Student: How does this antibody Fv sit on its target, a putative restriction endonuclease domain-containing protein from Chlorobiales?

Target: MPLSDFREWTPEDGFKYEWDNGILKTTSGMKNKERLIVSRLSRQFARTKAYQAGGELLPETDTLFAPVNKVRIPDLAFFTYEQLLQSEKGDEPIPAFVIEIISPTNTADESQTKLADYFSSDVQVVWEIFPKNKLVRVYTSLKAVTICTGDDVCSAAPAIADFTITPNQLFS

Starting design: VH: DVQLQESGPGLVKPSQSLSLTCSVTGYSNTPIYIWNWIRQFPGNKLEWMGYILKTGSIFYNPSLKNRVSITRDTSKNQFFLKLNSVTAEDTARYYCTRKIGFKTYWGQGTLVTVSA VL: DIVMTQSQKFMSTSVGDRVSITCKASQNILKTLAWYQQKPGQSPKLLIYSASSRATGVPDRFTGSGSGTDFTLTINNMKSEDLADYFCQQGLDSPMTFGAGTKLELK

A model of the two together, with the target as the first chain:
């Protein structure tokens, strides 16, 4: 399926789809993930200068990662106000910050492929949130990860300099 | 410029369903797709009803329980509101809206009266 | 749900006056408060976002203040075109919620 056809397509089967170089792949929706976690992240985002400047941390937004020729649906993605305005003109902005909430049904290969796609597309920071294990992996590159537990500070810097949360705040 | 226009029947009988269409112009289907329904009651009170994403993900106001359904057709640049089991308390002006950062877009609204 | 209370449903004022419209949230909403203006026959228009920031094209006689639970919209040197309904709206929690509005009237 060409990208242009995918962009105009409305699935009628109730599934969500990603697009991988012409190939459709189903994905699970956020309702099977920790919605309370998303609410807590949104509350913390509301404290940031990025929020005050009109940026948004958006759930389940179709995003074209052109360098890897894929449309993915990050669980959460940060867009600046300028990027949001550009998107209304038809641009395909790349979020500087992505959050993936990892469930027991996600495979390690799928997660690693997503990380590679994000960093190949110049995403600056990726968080992988593990609700079962009550930890967060904070990636600033494919080779740089900080594992946060308890009162460790998860930071979205440099993508969002003042966006922080601890696993205790996130999972309480 | 993005423009929104509501359409649908202006009169609905109690216990039936209210169905509205929002038509969007000046918008490409490739960007961020977030569309809301908001209603305004007699006496001016505003109530957010829900929003829909391109993925089909929907966020409803819990106060509307299972009565509300929001759907979309991306190829026509339209999205839809269905409200079931209406009563006179659902009489309102219904707006489709979009908020993206600090830019807000409101349709002109369509009045729906629920009356026998 | 976060309840937004505008205790003044009507306010009588005159051209040139300083007018203050209050809004109270049932819980701490930080600065996630917007003010909307609605003139008769029109849809609401965003005036203030993030409690104190003016939207594009909004005159500087409109100022917003407050944080936490108590917020104020102030109109300095009120003009006849400012006669409208004014609504506050919180954006911190789903569902987003609005105040019941304050109608600004002459005299």
């Amino acid at each position: 399926m060409p990208l242009s056809d995918f962009r105009e397509w409305t699935p009628e089967d109730g599934f969500k789809y990603e697009w991988d170089n012409g190939i459709l792949k189903t994905t699970s929706g956020m309702k099977n993930k920790e919605r309370l976690i998303v609410s807590r992240l949104s509350r913390q985002f509301a404290r940031t200068k990025a929020y005050q400047a009109g940026g948004e941390l958006l759930p389940e937004t179709d995003t074209l990662f052109a360098p890897v020729n894929k449309v993915r649906i990050p669980d959460l993605a940060f867009f600046t106000y300028e990027q949001l305005l550009q998107s209304e003109k038809g641009d395909e902005p790349i979020p500087a910050f992505v959050i993936e909430i990892i469930s027991p049904t996600n495979t390690a290969d799928e997660s690693q492929t997503k990380l590679a796609d994000y960093f190949s597309s110049d995403v600056q920071v990726v968080w992988e949130i593990f609700p079962k294990n009550k930890l967060v992996r904070v990636y600033t590159s494919l080779k740089a990860v900080t594992i946060c537990t308890g009162d460790d500070v998860c930071s979205a810097a440099p993508a969002i300099a003042d966006f922080t949360i601890t696993p205790n705040q996130l999972f309480s | 410029d993005v423009q929104l226009q509501e359409s649908g029947p202006g009169l609905v009988k109690p216990s039936q369903s209210l169905s509205l269409t929002c038509s969007v112009t000046g918008y490409s289907n490739t960007p961020i797709y977030i569309w809301n329904w908001i209603r305004q009651f007699p006496g001016n009170k505003l109530e957010w009803m829900g929003y829909i994403l391109k993925t089909g993900s929907i966020f409803y106001n819990p106060s509307l329980k299972n009565r509300v359904s929001i759907t979309r057709d991306t190829s026509k640049n339209q999205f839809f509101l269905k409200l079931n089991s209406v009563t006179a308390e659902d009489t309102a002006r219904y707006y489709c809206t979009r908020k993206i950062g600090f830019k807000t877009y409101w349709g002109q609204g369509t009045l729906v009266t629920v009356s026998a | 749900d976060i309840v937004m209370t505008q205790s003044q449903k009507f306010m009588s004022t005159s051209v040139g006056d300083r007018v203050s419209i209050t809004c109270k949230a049932s819980q701490n909403i930080l600065k996630t408060l917007a003010w909307y203006q609605q003139k008769p026959g029109q849809s609401p228009k965003l005036l203030i976002y993030s409690a104190s920031s003016r939207a594009t094209g909004v005159p500087d006689r409109f100022t917003g203040s407050g944080s936490g639970t108590d917020f104020t919209l102030t109109i300095n040197n009120m003009k006849s075109e400012d006669l409208a309904d004014y609504f506050c709206q919180q954006g911190l929690d789903s569902p987003m919620t609005f105040g019941a509005g304050t109608k600004l009237e002459l005299k």

Tutor: All structures and binding outcomes here are computed, not measured. Numbering is sequential along each chain; binder residues carry VH or VL, and unlabelled residues are the target's.

In CDR-H1, VH I32 lies against T61, F79, L84 and S87. CDR-H2 covers P59 through D62. From CDR-H3, VH R98 and VH K103 form salt bridges with E88, while VH F102 rests near Y81. VL meets the helix bearing R43 and R47. Each mutant is compared with the working design, the best so far.

Student: What happens with T to E at position 55 and F to D at position 102, both in VH?

Tutor: This mutant is a far poorer predicted binder, and it docks differently. VH T55 leaves K16, D62 and I73, its replacement hydrogen bonding to W9 and the E12 backbone. VH D102 only grazes I23, losing the ring's packing around Y81. An acid near D62 or the missing ring could each be responsible.

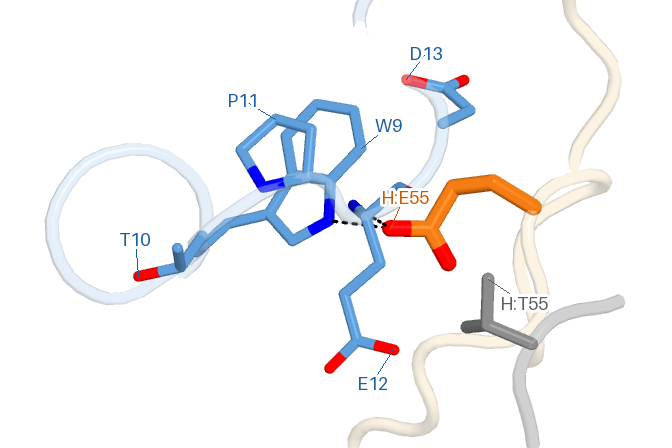
VH T to E at position 55 near W9 through D13, old binder overlaid on the new pose, with the old side chain gray, the new orange and target residues blue. Throughout, dashed lines are the polar contacts of just the one model drawn; the text goes by what most predictions agree on, which may be fewer bonds.

Student: And T to N at VH position 30, with S to T at VL position 50?

Tutor: That is a better predicted binder and becomes the working design. VH T30 hardly reaches G90, whereas asparagine's amide hydrogen bonds to the side chain and backbone of S87. In CDR-L2, VL T50 turns a glancing contact with Q52 into packing. Either may help.

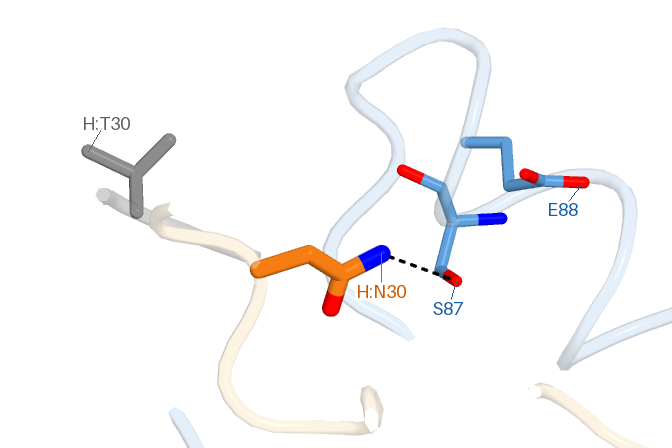
VH T to N at position 30 beside S87 and E88, old binder overlaid on the new pose.

Student: What about I to F at VH position 32?

Tutor: It gives a better predicted binder, so it stays. In the working design, isoleucine touches L58 and L84; phenylalanine spans T61, F79, L84, S87 and P93. The broad ring probably fills this largely nonpolar pocket more completely.

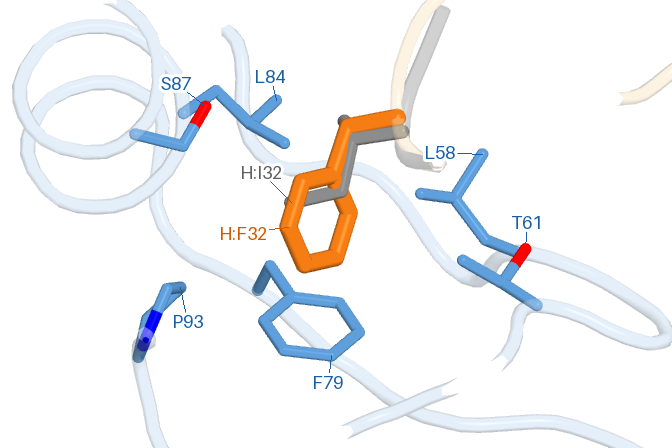
VH I to F at position 32 among L58, T61, F79, L84, S87 and P93.

Student: How does T to H at VH position 55 fare?

Tutor: The mutant is a poorer predicted binder. Histidine keeps K16, D62 and I73 and hydrogen bonds to D62, but loses threonine's packing on T61 and its bond to the E60 backbone. A small hydroxyl side chain seems to fit better.

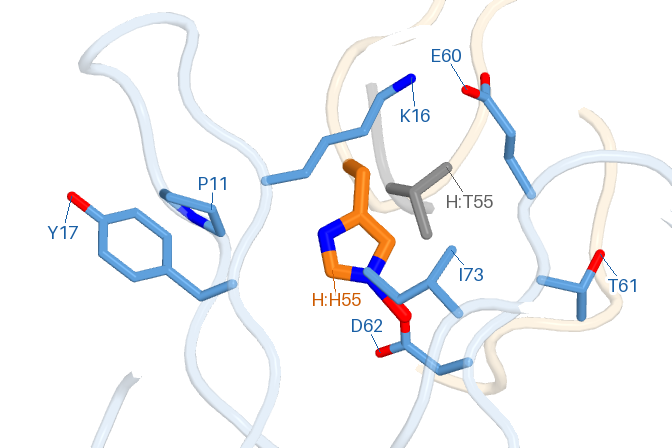
VH T to H at position 55 near K16, E60, T61, D62 and I73.

Student: Suppose we combine F to A at VH position 32 with L to F at VL position 30?

Tutor: We get a far poorer predicted binder, with no reliable placement on the target. Alanine presumably leaves the pocket at F79 and L84 unfilled, though the CDR-L1 mutation also replaces a leucine resting on R47.

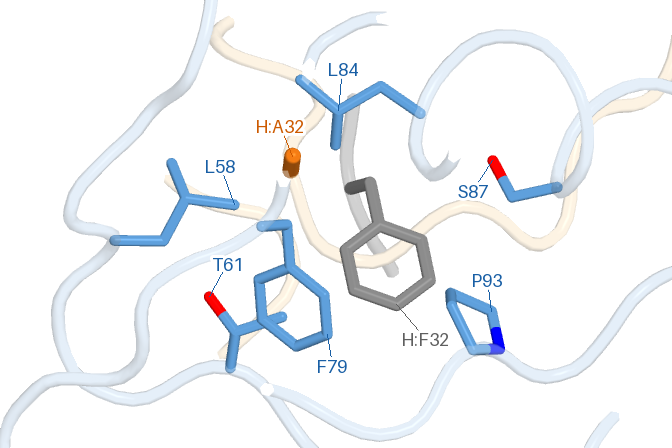
VH F to A at position 32, overlaid on the earlier pose near F79, L84 and P93.

Student: What of Y to H at VH position 51 and S to G at VL position 53?

Tutor: It is about as good a predicted binder, and the working design stands. VH Y51 only brushes P59, and VL S53 brushes Q52. Neither replacement makes steady contact, so there is apparently little to lose.

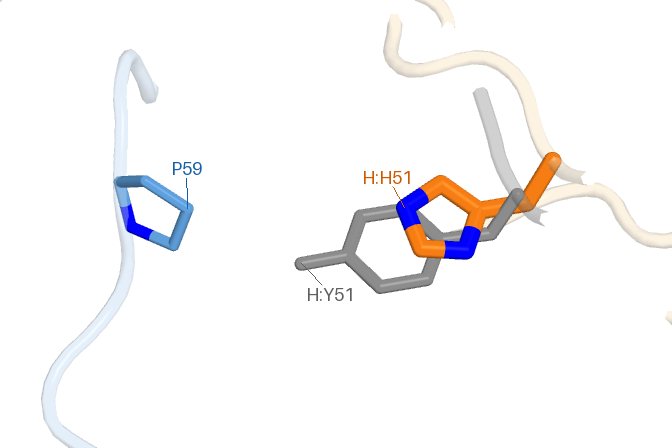
VH Y to H at position 51 beside the target's P59.

Student: And in VH, T to Y at position 55 with S to R at position 57?

Tutor: The pair makes a far poorer predicted binder. Tyrosine hydrogen bonds to D62 and the Y17 backbone but loses T61 and the E60 backbone. Arginine swaps serine's hydrogen bond to E60 for a salt bridge, yet approaches the positive R35. Bulk and repulsion may outweigh the new bonds.

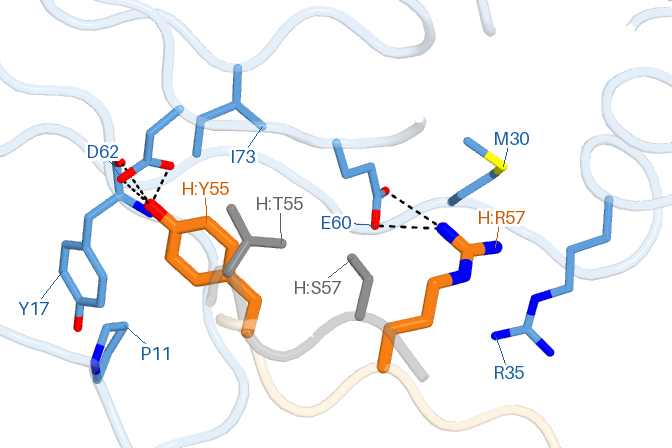
VH T to Y at position 55 and S to R at position 57 near Y17, R35, E60 and D62.

Student: What does K to P at VH position 103 do?

Tutor: It yields a poorer predicted binder. Lysine lies along L85 and pairs with E88; proline touches Y81 instead. The lost salt bridge is a likely cause, though proline may also constrain CDR-H3.

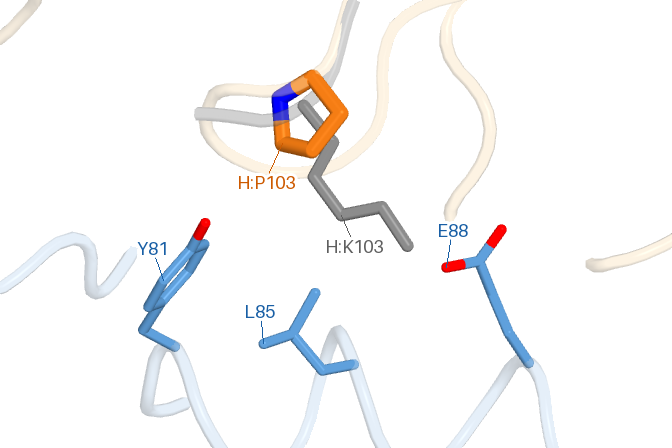
VH K to P at position 103 with Y81, L85 and E88.

Student: How about Y to L at position 33 and L to V at position 53, both in VH?

Tutor: This is a far poorer predicted binder. VH Y33 packs against E88 and hydrogen bonds to it, while leucine makes no lasting contact. VH L53 rests on P59, but the shorter valine merely skims E60. Both losses could matter.

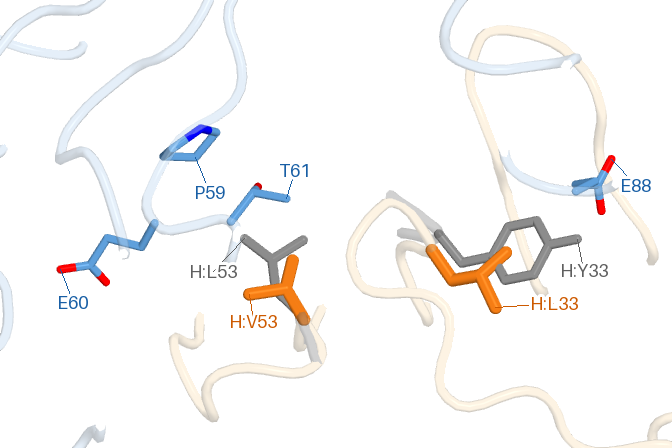
VH Y to L at position 33 and L to V at position 53 with P59, E60, T61 and E88.

Student: And K to A at VH position 54, with T to I at VL position 32?

Tutor: The result is a far poorer predicted binder, without a dependable pose. Alanine cannot keep lysine's salt bridge to D62, and isoleucine may crowd A46 and Y51, where VL T32 sits. Their effects cannot be separated.

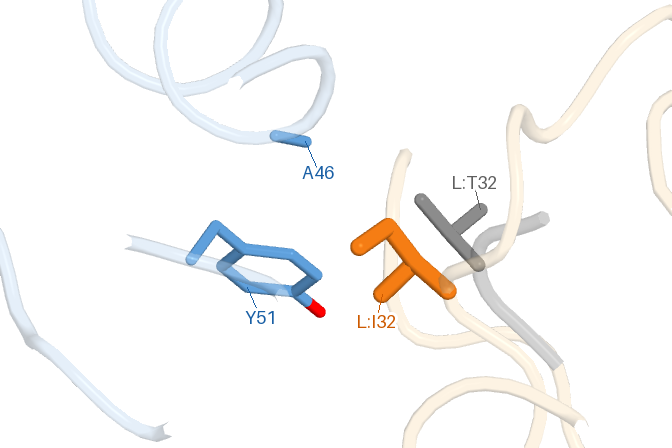
VL T to I at position 32, overlaid on the earlier pose beside the target's A46 and Y51.

Student: What follows from N to S at VH position 30 and L to F at VL position 92?

Tutor: An about equally good predicted binder, so neither is adopted. Serine loses the bond to the S87 backbone but retains one to its side chain, which may suffice. In CDR-L3, phenylalanine leans on R43 as leucine does.

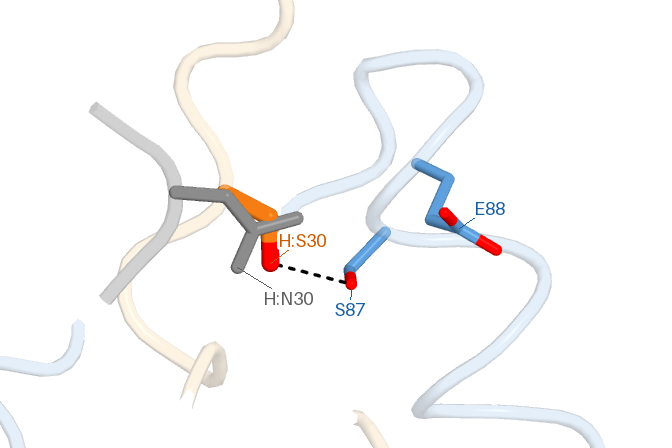
VH N to S at position 30 beside S87 and E88.

Student: What about N to I at position 30 and G to P at position 101, both in VH?

Tutor: That mutant is a far poorer predicted binder and changes pose. Isoleucine's side chain cannot hydrogen bond to S87. Glycine sits loosely near E56 and Y81, whereas proline ends up against I23. Losing the polar contact or stiffening CDR-H3 could explain it.

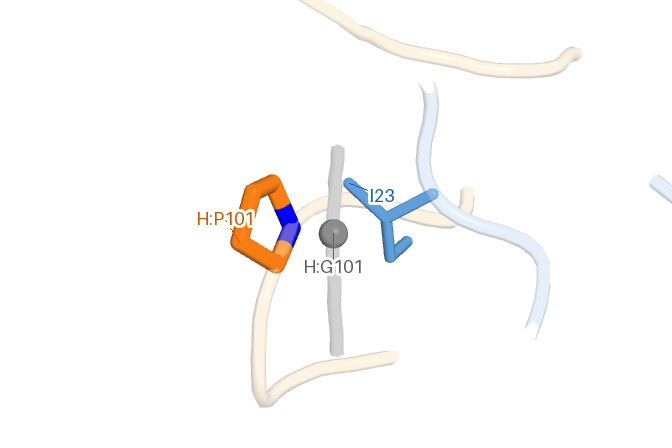
VH G to P at position 101 near I23, old binder overlaid on the new pose.

Student: And F to D at VH position 59, with L to F at VL position 92?

Tutor: Together they make a better predicted binder, the new working design. Aspartate gives up packing on P59 and just reaches R35, whose positive charge may suit it. VL F92 keeps leucine's contact with R43. These contacts do not clearly explain the gain or assign it to either mutation.

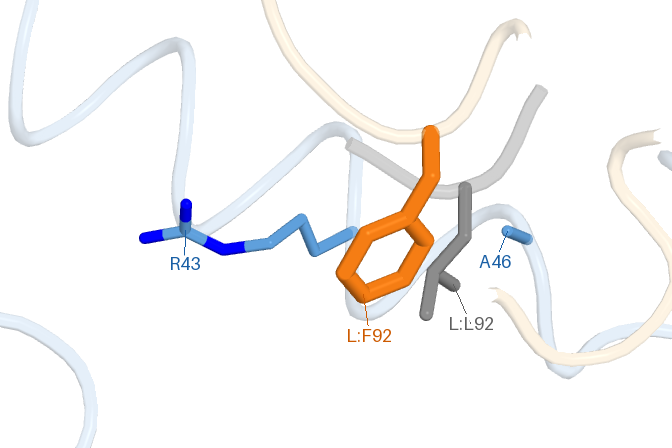
VL L to F at position 92 beside R43 and A46.

Student: How do T to K at position 55 and D to W at position 59 fare in VH?

Tutor: They produce a poorer predicted binder. Lysine pairs with D62 but drops threonine's contacts with K16, E60, T61 and I73. VH K54 loses its own bridge to D62, so the lysines may compete. Tryptophan spreads over M30, R35, V38 and P59, far beyond aspartate's reach, without rescuing the mutant.

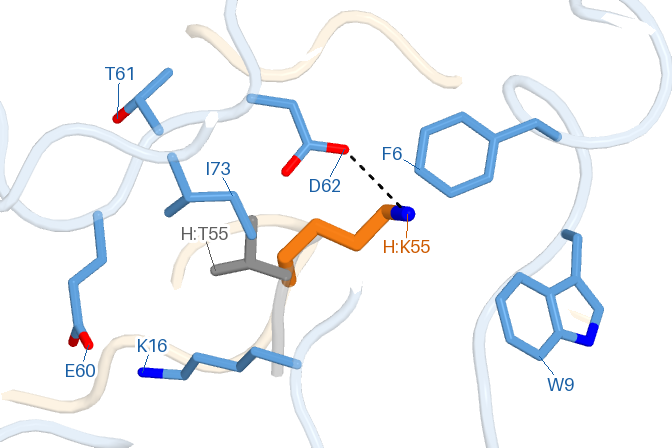
VH T to K at position 55 near K16, E60, T61, D62 and I73.

Student: What about P to L at position 31 and Y to Q at position 51, both in VH?

Tutor: This too is a poorer predicted binder. Proline rests on D62, while leucine turns to R7. Glutamine loses tyrosine's faint touch on P59. Since histidine seems tolerated at VH position 51, I suspect the leucine, though it is not isolated.

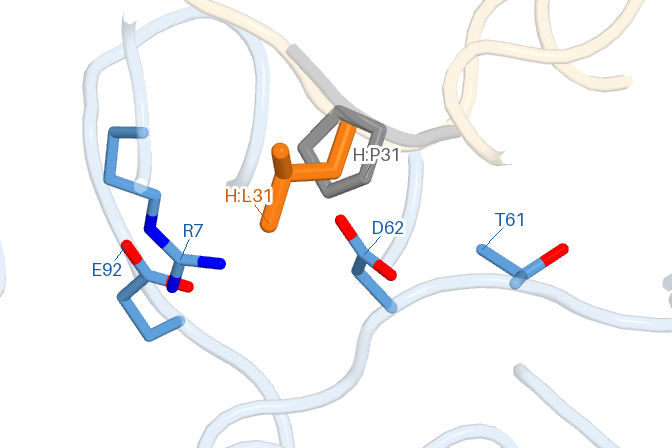
VH P to L at position 31 with R7, T61, D62 and E92.

Student: And in VL, L to F at position 30 with F to Y at position 92?

Tutor: It is a comparable predicted binder and is not adopted. VL F30 keeps leucine's contact with R47 but loses A46, which VL Y92 picks up while staying on R43. The packing seems merely redistributed.

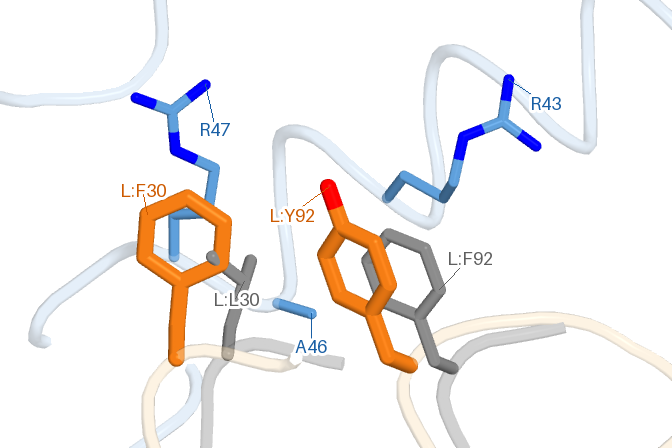
VL L to F at position 30 and F to Y at position 92 along R43, A46 and R47.

Student: What about P to S at VH position 31, with L to F at VL position 30?

Tutor: The mutant is neither a better nor a poorer predicted binder, so the working design stands. Serine keeps proline's packing on D62 and adds hydrogen bonds, perhaps offset by lost rigidity. VL F30 again holds R47 and loses A46.

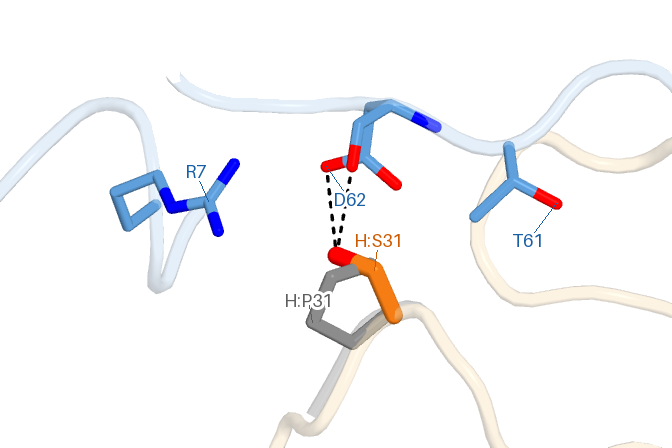
VH P to S at position 31 with R7, T61 and D62.

Student: Which design comes out best?

Tutor: The one carrying VH N30, VH F32, VH D59, VL T50 and VL F92. It is a far better predicted binder than the start, with a confidently modelled interface.

Final design: VH: DVQLQESGPGLVKPSQSLSLTCSVTGYSNNPFYIWNWIRQFPGNKLEWMGYILKTGSIDYNPSLKNRVSITRDTSKNQFFLKLNSVTAEDTARYYCTRKIGFKTYWGQGTLVTVSA VL: DIVMTQSQKFMSTSVGDRVSITCKASQNILKTLAWYQQKPGQSPKLLIYTASSRATGVPDRFTGSGSGTDFTLTINNMKSEDLADYFCQQGFDSPMTFGAGTKLELK

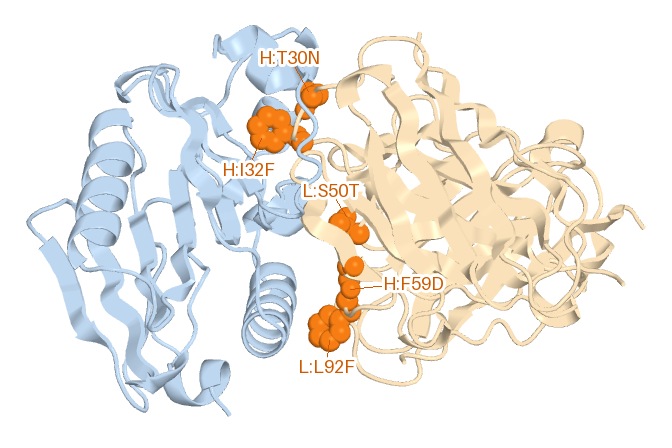
The final complex, target pale blue and binder pale orange, with side chains that differ from the start as orange spheres.

Student: So what does this target want?

Tutor: The predictions favor a large aromatic at VH position 32, filling the pocket around F79 and L84, and a small hydrogen bonding residue at VH position 30 for S87. Around E88 they favor keeping VH K103, which sits alongside VH Y33 and VH R98. Along P59 through D62, they favor compact VH T55, with VH L53, VH K54 and VH S57 retained and proline or serine at VH position 31. On the R43 helix, VL positions 30 and 92 appear to accept leucine or an aromatic ring, while VL D93 supplies a salt bridge.

They disfavor bulky or charged residues at VH position 55, alanine at VH position 32 and proline at VH position 103 or 101, although much of that evidence comes from paired mutations.